# Designing an antibody Fv against the Vibrio antitoxin YwqK

A phenylalanine stands out among the acidic residues at this site on YwqK, a Vibrio antitoxin, represented here by what may be a single domain.

Target sequence: MIMRVTEEELEFEDDALIYNGGLFTGVVFSTYSNGTLREEHSYVNGFLEGKCKEWHENGQLSKEWTQCSGNNSMLISQWYENSTCKSRGTYEHGVELNYIEWDKNGHLIEERELEVGSNLHQYLEKMRKLSAR

Starting Fv: VH: DVQLQESGPSLVKPSQTLSLTCSVTGDLIVVDSWSWIRKFPGNRLEYMGYVNNQGVSFYNPSLKSRISITRDTSKNQYYLDLNSVTTEDTATYYCANRKLVYWGQGTLVTVSA VL: DIVLTQSPATLSVTPGNSVSLSCRASQSVSKNLHWYQQKSHESPRLLIKYASTLESGIPSRFSGSGSGTDFTLSINSVETEDFGMYFCQQRRPPPSTFGGGTKLEIK

Folding the sequences together gives this model.
């Protein structure tokens, strides 16, 4: 059984979520005032890990990713309230590798790639080396 | 040297959302945790919340239903959104790192009809 | 929430004299008590962390003491640049809270 709680039921210590005196494992959720789901975020031993979803107030999915431990590699997808794709981005160690965004009609608005040699690229290379050890 | 700068509107109408940006130079935001603090008229300080180095946010319970703190590591910025403001939200807003060693200069936001 | 009560609210002092500012917590915060200075039109500046550890770059005339519920910031031989507001802060347990402040002013 997956424990499901609201943020009001939780405490935190040093960024770790605490439930009934122990590190929380389960799902933290929230709702809009009309009772529809707003967020569902998965936690393991107090930290974000696993499937994470967020919704628009009309019930359509607005954001989705899977939080991974280790190198923290993620694909983050977002959608408009009319269910059309808004964006996709790839991240590693908190660094954006690439990002693409469209308008509600599917036209490209913006595209970004991590700049080779940038300060963020150098930080990413450092973290990759530390993780490989 | 790390520098923080708040930006955003100085006047917000009641019931609207107050949105502020903190721009950070001199270091990467991905390596630290970043806070918002406000000072009310009369010199009362309130710690509003922070976003940590994994992008997870932690909020003062008194604000939890109205506050959102997010970051964008590619722009080296983090943000405050405070929903449904009232005149009691009039304050000087500061961005700072989590340990409150580096502070922005502060920006006064007035909530008035 | 932890309430931090600072006293006195205002402290008038002649430069060259020494002062002590009090911060009392409503329950124990162990040594998790920090002190800040804020001069007019400036952002707060961290002075003392963990009750007694001087932040890098802060003059040695500042010192802090205490543990649990009773804490003191001392300024030995006050200088004219020291006038302004002083706040204490606790960071654990959450949420972090600040004291109401002590105004240090010229006598």
């Amino acid at each position: 059984m997956i424990m499901r709680v609201t943020e009001e039921e939780l405490e935190f210590e040093d960024d770790a979520l605490i439930y009934n005196g122990g590190l929380f494992t389960g799902v933290v959720f929230s709702t809009y005032s009309n009772g529809t789901l707003r967020e569902e975020h998965s936690y393991v031993n107090g930290f974000l890990e696993g499937k994470c979803k967020e919704w628009h107030e009309n019930g359509q999915l607005s954001k989705e990713w899977t939080q991974c431990s280790g190198n923290n590699s993620m694909l983050i997808s977002q959608w408009y309230e009319n269910s059309t794709c808004k964006s996709r981005g790839t991240y590693e160690h908190g660094v954006e590798l690439n990002y693409i965004e469209w308008d509600k009609n599917g036209h490209l608005i913006e595209e970004r790639e991590l700049e080779v040699g940038s300060n963020l690229h150098q930080y990413l290379e450092k973290m990759r080396k530390l993780s490989a050890r | 040297d790390v520098q923080l700068q708040e930006s955003g509107p100085s006047l917000v109408k009641p019931s609207q959302t107050l949105s502020l940006t903190c721009s950070v130079t001199g270091d990467l935001i991905v390596v630290d945790s970043w806070s918002w603090i406000r000072k009310f008229p009369g010199n009362r300080l309130e710690y509003m919340g922070y976003v940590n180095n994994q992008g997870v946010s932690f909020y003062n319970p008194s604000l939890k239903s109205r506050i959102s703190i997010t970051r964008d590591t590619s722009k080296n910025q983090y943000y405050l959104d405070l929903n449904s403001v009232t005149t009691e939200d009039t304050a000087t807003y500061y961005c700072a790192n989590r340990k409150l060693v580096y502070w922005g200069q502060g920006t006064l936001v007035t909530v008035s009809a | 929430d932890i309430v931090l009560t600072q006293s006195p609210a205002t402290l008038s002092v002649t430069p060259g004299n020494s002062v002590s500012l009090s911060c009392r917590a409503s329950q124990s915060v162990s040594k998790n008590l920090h002190w800040y200075q804020q001069k007019s039109h400036e952002s707060p500046r961290l002075l003392i962390k963990y009750a007694s550890t001087l932040e890098s770059g802060i003059p040695s005339r500042f010192s802090g003491s205490g543990s649990g519920t009773d804490f003191t910031l001392s300024i030995n031989s006050v200088e004219t640049e020291d006038f302004g507001m002083y706040f204490c802060q606790q960071r654990r347990p959450p949420p972090s809270t600040f004291g109401g402040g002590t105004k240090l002013e010229i006598k």

Numbering runs sequentially along each chain, without an antibody scheme. Every structure and every gain, loss or tie below is a computational estimate, not a measurement.

Initially, target Phe12 was surrounded by heavy-chain Tyr50 and Phe58 and light-chain Pro94. Heavy-chain Arg98 and light-chain Arg92 formed salt bridges with target Asp15 and Glu13, respectively, while heavy-chain CDR-H1 rested against target Tyr123.

## Step 1: Heavy-chain 58

With tyrosine in place of heavy-chain Phe58, the design ranked far worse. The phenylalanine in CDR-H2 had packed against target Phe12, Asp15 and Leu17, but the variant could not be placed reliably. This partly hydrophobic spot may not accommodate an added hydroxyl.

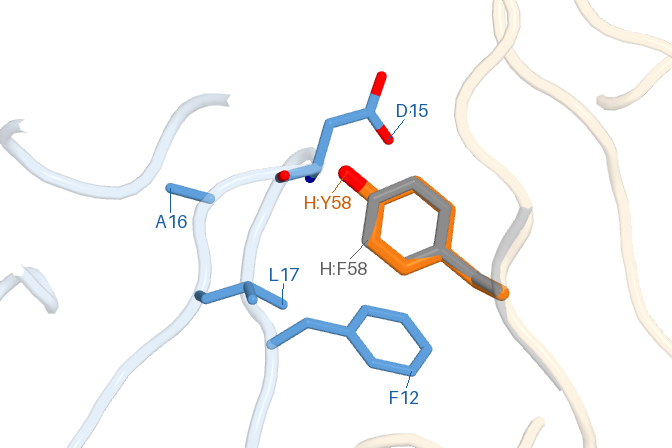
Tyrosine (orange) in place of heavy-chain Phe58 (gray), overlaid on the earlier pose near target Phe12, Asp15 and Leu17 (blue). Each close-up shows one of several predicted models, with close polar atoms joined by dashes; only those that persist from model to model count as bonds in the text.

## Step 2: Heavy-chain 58, light-chain 92

Isoleucine in place of heavy-chain Phe58, with tyrosine in place of light-chain Arg92, ranked far worse. No dependable complex emerged. The pair removed both the ring against target Phe12 and the charge facing target Glu13, and either loss could have mattered.

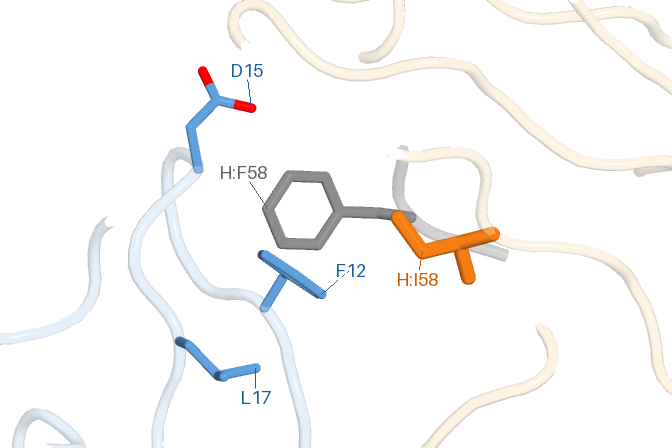
Isoleucine in place of heavy-chain Phe58, with target Phe12, Asp15 and Leu17.

## Step 3: Heavy-chain 56 and 59

Putting isoleucine in place of heavy-chain Val56 and phenylalanine in place of heavy-chain Tyr59 gave a far worse ranking. Val56 had touched target Leu48, while Tyr59 had no consistent partner. The variant's position was uncertain, and the old contacts do not explain why such conservative mutations cost so much.

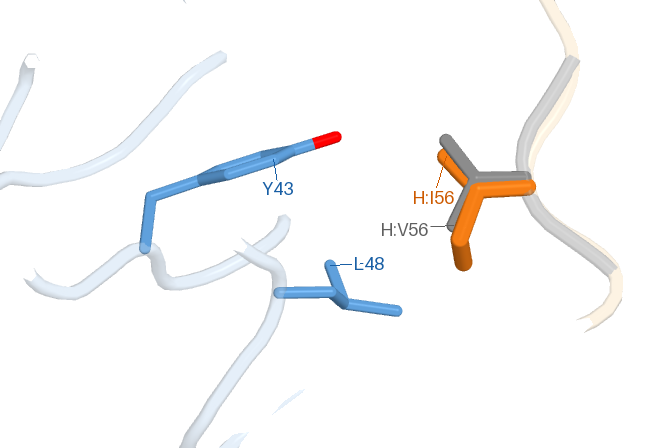
Isoleucine in place of heavy-chain Val56, overlaid on the earlier pose near target Tyr43 and Leu48.

## Step 4: Heavy-chain 58

Glutamine in place of heavy-chain Phe58 ranked far worse, again without a trustworthy pose. A flexible polar amide is probably a poor partner for target Phe12 and Leu17. Together with the tyrosine result, this suggested a preference for a purely hydrophobic ring.

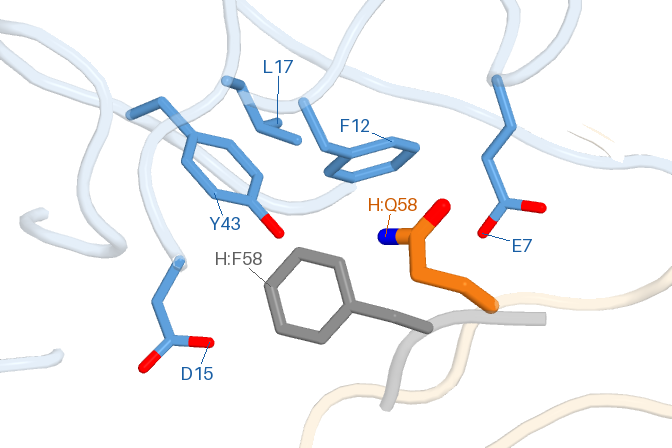
Glutamine in place of heavy-chain Phe58, with target Phe12, Asp15 and Leu17.

## Step 5: Heavy-chain 30, light-chain 92

With histidine in place of heavy-chain Val30 and tyrosine in place of light-chain Arg92, the Fv ranked far worse. Its placement was unresolved. Val30 had fitted against target Gly94 and Tyr123, where a larger polar ring may be awkward, but the lost charge opposite target Glu13 could also have contributed.

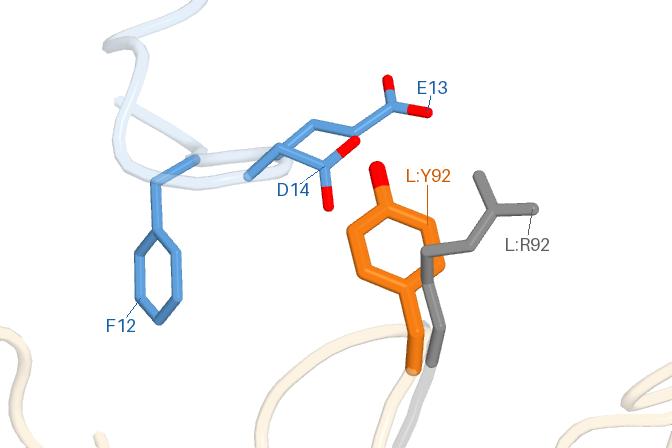
Tyrosine in place of light-chain Arg92, overlaid on the earlier pose near target Phe12, Glu13 and Asp14.

## Step 6: Heavy-chain 30 and 98

Serine in place of both heavy-chain Val30 and Arg98 ranked far worse and left the pose in doubt. Serine offers less hydrophobic surface to target Tyr123 and cannot make the salt bridge from CDR-H3 to target Asp15. The starting Fv remained the best design so far.

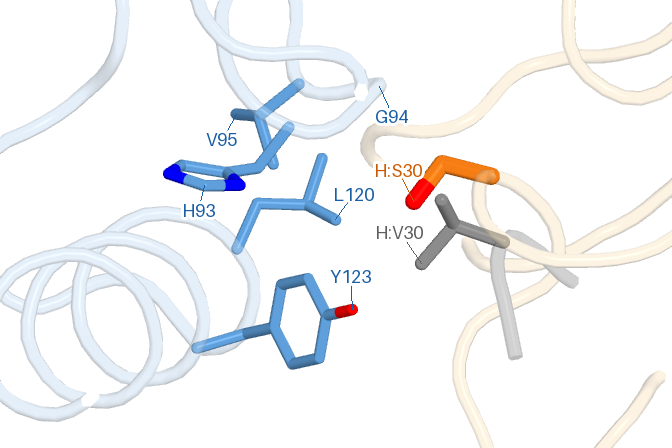
Serine in place of heavy-chain Val30, with target Gly94 and Tyr123.

## Step 7: Light-chain 94 and 96

Tyrosine in place of light-chain Pro94, with alanine in place of light-chain Ser96, ranked better. Tyr94 in CDR-L3 kept proline's packing against target Phe12 and added a hydrogen bond to target Glu7, which proline cannot donate. Position 96 had no lasting contact before or after, while heavy-chain Ser33 gained a hydrogen bond to target Asp15. The new bonds plausibly helped, though neither mutation was tested alone. Both were carried forward.

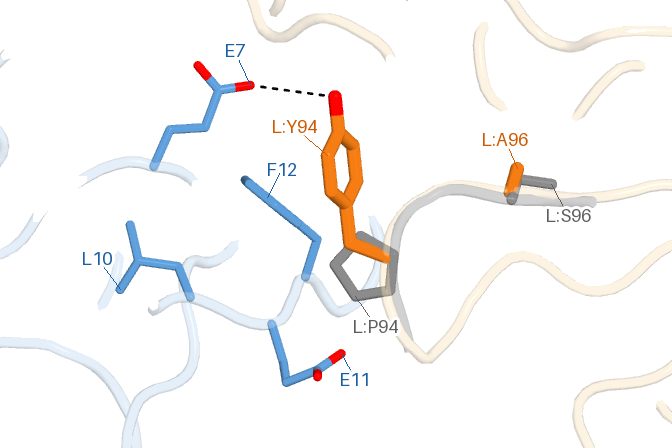
Tyrosine in place of light-chain Pro94 and alanine in place of Ser96, with the old binder overlaid on the new pose near target Glu7 and Phe12.

## Step 8: Heavy-chain 50, light-chain 94

Combining leucine in place of heavy-chain Tyr50 with histidine in place of light-chain Tyr94 produced a better ranking. Tyr50 had by then only grazed target Phe12 and Asp15, and leucine made no regular contact. His94 preserved both of Tyr94's interactions and also packed against target Glu7, perhaps because its smaller ring fitted more snugly. Heavy-chain Val56 and the Ile67 backbone also reached target His41 and Arg38, respectively. Credit could not be divided, and this double mutant became the best design so far.

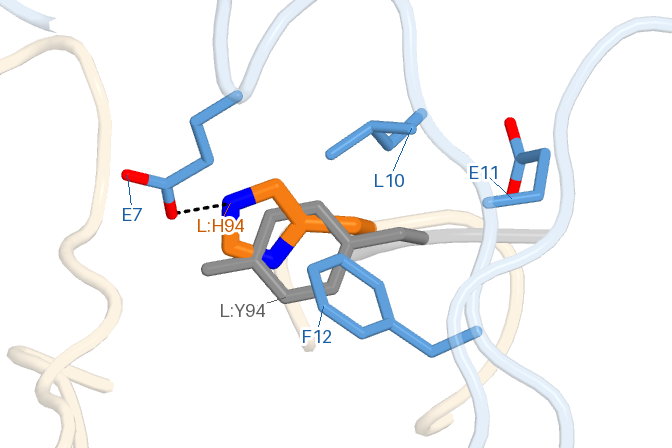
Histidine in place of light-chain Tyr94, with target Glu7, Glu11 and Phe12.

## Step 9: Heavy-chain 28 and 33

The variant with isoleucine in place of heavy-chain Leu28 and asparagine in place of heavy-chain Ser33 ranked worse. Ile28 still touched target Leu120 and Tyr123 but lost Asn119, and Asn33 retained the hydrogen bond to target Asp15. Heavy-chain Ser74 also left target Glu96, so this edge of the interface may have loosened.

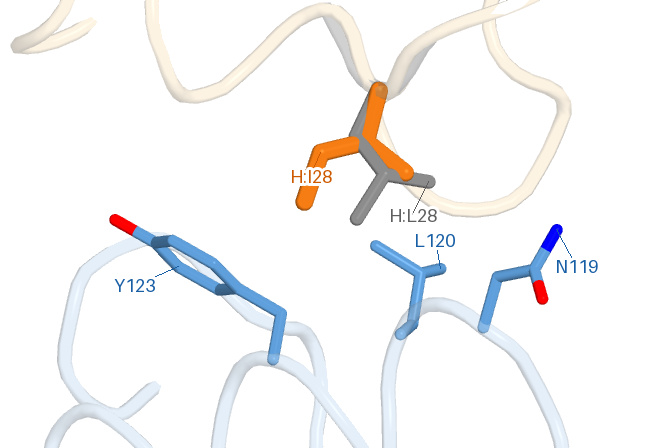
Isoleucine in place of heavy-chain Leu28, with target Asn119, Leu120 and Tyr123.

## Step 10: Heavy-chain 50

Phenylalanine in place of heavy-chain Leu50 ranked better. Where leucine had lacked a stable contact, the new ring packed against target Phe12. That aromatic pairing likely outweighed the contact lost between heavy-chain Leu28 and target Asn119. Phe50 joined the best design so far.

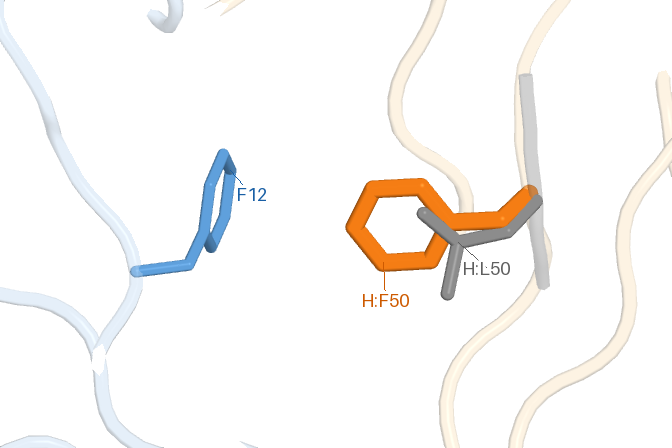
Phenylalanine in place of heavy-chain Leu50, with target Phe12.

## Step 11: Heavy-chain 28 and 98

Arginine in place of heavy-chain Leu28, plus threonine in place of heavy-chain Arg98, ranked far worse. Arg28 maintained the packing on target Leu120 and Tyr123. Arg98 had packed against target Phe12, hydrogen-bonded to the Asp14 backbone and paired with Asp15, whereas short, neutral threonine merely brushed Asp14. That looked like the larger loss, although framework bonds to target Arg38 also disappeared. New contacts from heavy-chain Lys99 and light-chain Tyr50 evidently did not compensate.

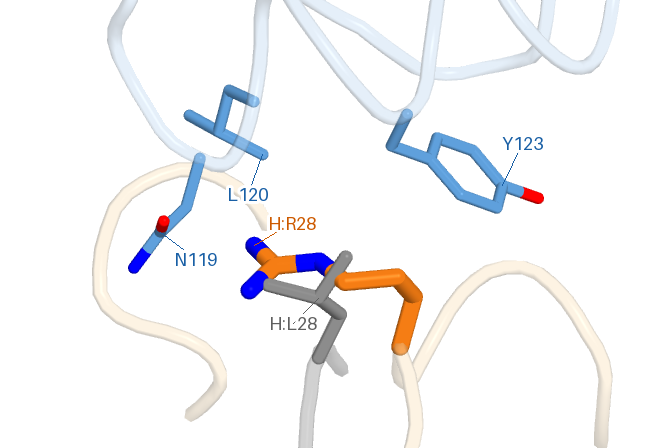
Arginine in place of heavy-chain Leu28, with target Leu120 and Tyr123.

## Step 12: Heavy-chain 53

With histidine in place of heavy-chain Asn53, the ranking was worse. Histidine kept asparagine's hydrogen bond and packing with target Asp15 and even reached target Phe47. The contacts therefore do not account for the decline.

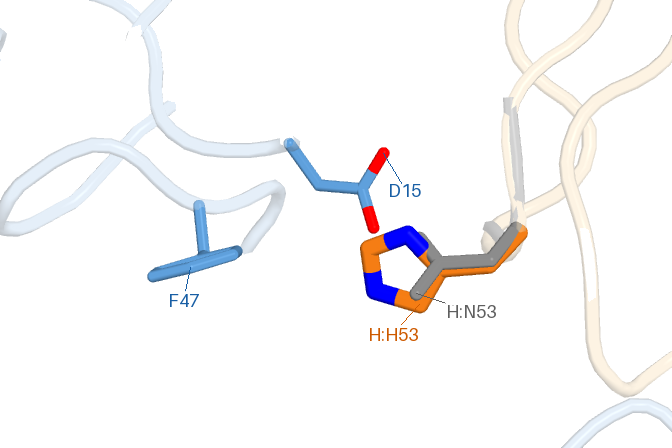
Histidine in place of heavy-chain Asn53, with target Asp15 and Phe47.

## Step 13: Heavy-chain 28 and 98

Phenylalanine in place of heavy-chain Leu28 and asparagine in place of heavy-chain Arg98 together ranked worse. Phe28 added target Asn119 to leucine's contacts, but Asn98 kept none of arginine's, and light-chain His94 stopped packing on target Glu7. Losing the long, positive side chain again seemed the likelier cause.

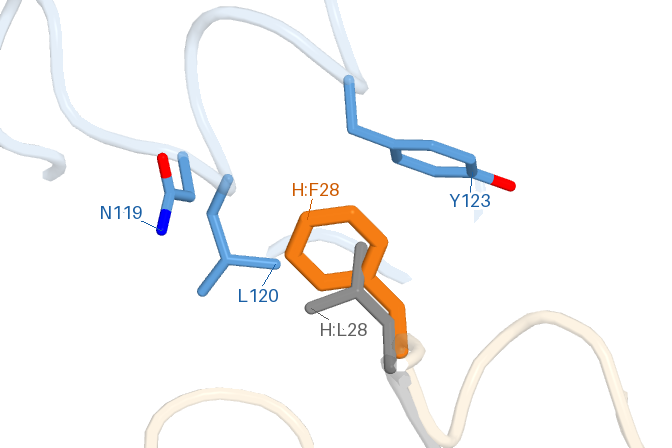
Phenylalanine in place of heavy-chain Leu28, with target Asn119, Leu120 and Tyr123.

## Step 14: Heavy-chain 30 and 53

Introducing tyrosine in place of heavy-chain Val30 and lysine in place of heavy-chain Asn53 left the design ranked far worse. Tyr30 still touched target Gly94 and Tyr123, but heavy-chain Val31 lost target Tyr123 and heavy-chain Ser74 lost target Glu96, possibly through crowding. Lys53 lay against target Asp15 without asparagine's hydrogen bond, and formed no salt bridge despite its opposite charge.

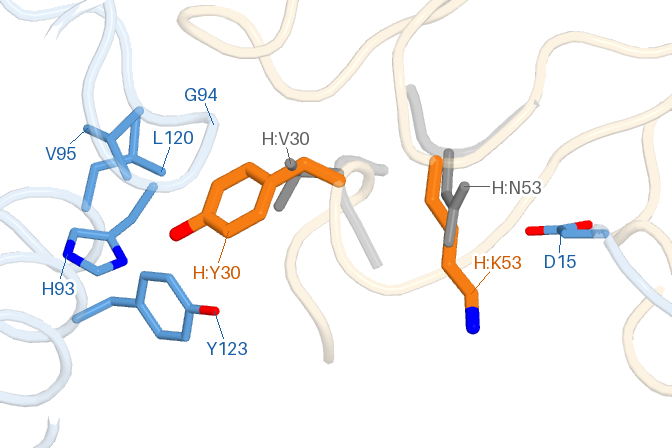
Tyrosine in place of heavy-chain Val30 and lysine in place of Asn53, with target Asp15, Gly94 and Tyr123.

## Step 15: Heavy-chain 50 and 53

Tyrosine in place of heavy-chain Phe50, alongside serine in place of heavy-chain Asn53, ranked far worse. Tyr50 made only glancing contact with target Phe12, and the smaller Ser53 hydrogen-bonded to target Asp15 without packing against it. Either loss of close fit could have been responsible.

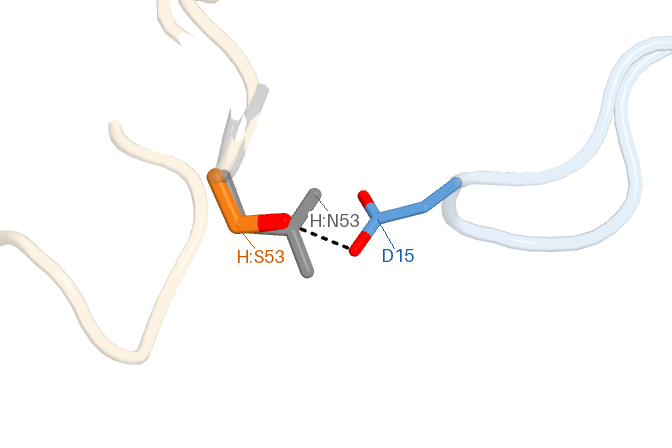
Serine in place of heavy-chain Asn53, with target Asp15.

## Step 16: Heavy-chain 31, light-chain 92

With isoleucine in place of heavy-chain Val31 and proline in place of light-chain Arg92, the ranking was essentially unchanged. Ile31 stayed against target Tyr123, while Pro92 gave up the salt bridge to target Glu13 and most of the contact with Glu11. Heavy-chain Leu28 regained target Asn119, but heavy-chain Ser33 and Lys64 lost their bonds to target Asp15 and Glu7. The Glu13 salt bridge thus appeared dispensable in this setting. Neither mutation was kept.

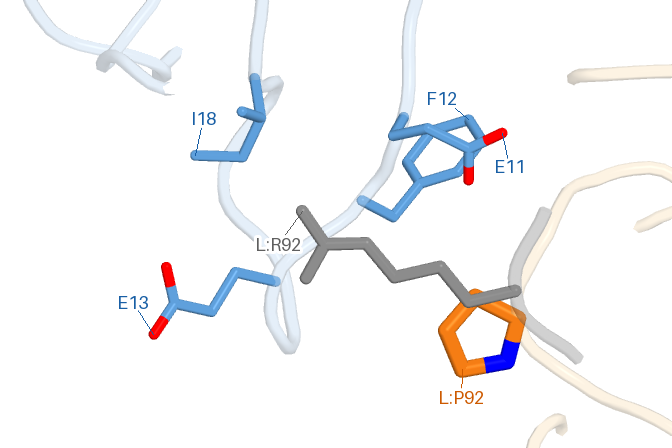
Proline in place of light-chain Arg92, with target Glu11 and Glu13.

## Step 17: Heavy-chain 28, light-chain 94

Phenylalanine in place of heavy-chain Leu28, paired with arginine in place of light-chain His94, ranked about the same. Phe28 again reached target Asn119. Arg94 held on to target Phe12 and added a salt bridge to Glu7 and packing on Glu11. Heavy-chain Ser33 lost its hydrogen bond to target Asp15, perhaps offsetting these gains, and the pair was not adopted.

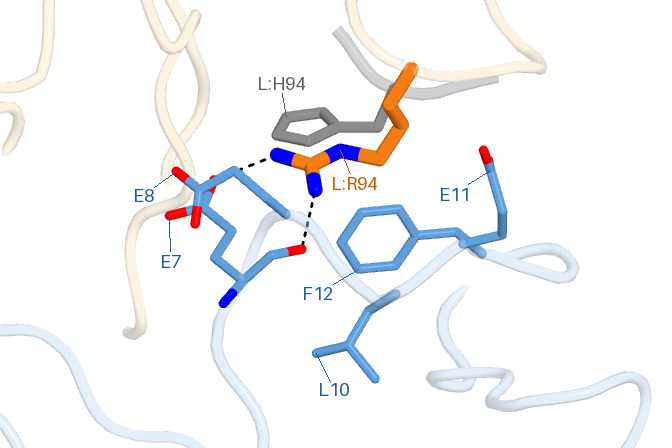
Arginine in place of light-chain His94, with target Glu7, Glu11 and Phe12.

## The final design

The overall best came from step 10 and carried heavy-chain Phe50 with light-chain His94 and Ala96. It ranked far better than the start, and its interface was predicted with confidence.

Final Fv: VH: DVQLQESGPSLVKPSQTLSLTCSVTGDLIVVDSWSWIRKFPGNRLEYMGFVNNQGVSFYNPSLKSRISITRDTSKNQYYLDLNSVTTEDTATYYCANRKLVYWGQGTLVTVSA VL: DIVLTQSPATLSVTPGNSVSLSCRASQSVSKNLHWYQQKSHESPRLLIKYASTLESGIPSRFSGSGSGTDFTLSINSVETEDFGMYFCQQRRPHPATFGGGTKLEIK

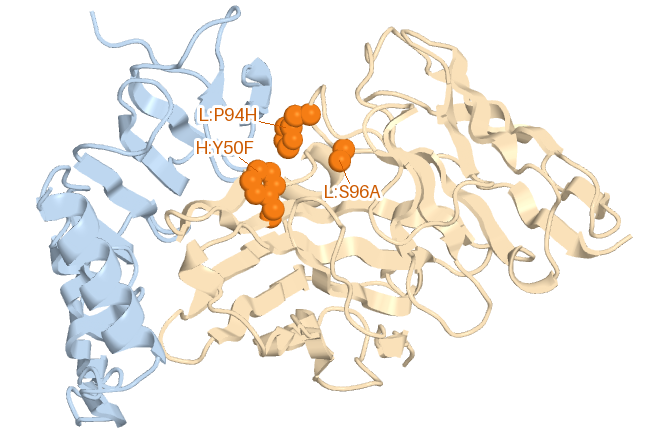
The final complex, with the target pale blue, the binder pale orange and side chains differing from the start as orange spheres.

## What this target wants

The predictions favored hydrophobic rings around target Phe12, supplied by phenylalanines at heavy-chain 50 and 58. At light-chain 94, they favored a side chain able to pack on target Phe12 while hydrogen-bonding to Glu7. Histidine did both, and arginine was tolerated in one pairing.

Target Asp15 was best served by heavy-chain Arg98 for charge, with Ser33 and Asn53 donating hydrogen bonds. Near target Tyr123, the favored arrangement was nonpolar, with leucine at heavy-chain 28 and valines at 30 and 31.

The clearest things to avoid were tyrosine or glutamine at heavy-chain 58 and histidine at 53, each tested alone. Replacing heavy-chain Val30 or Arg98, or putting tyrosine at light-chain 92, also consistently ranked worse, though always alongside another mutation. Extra contacts alone did not guarantee a better predicted binder.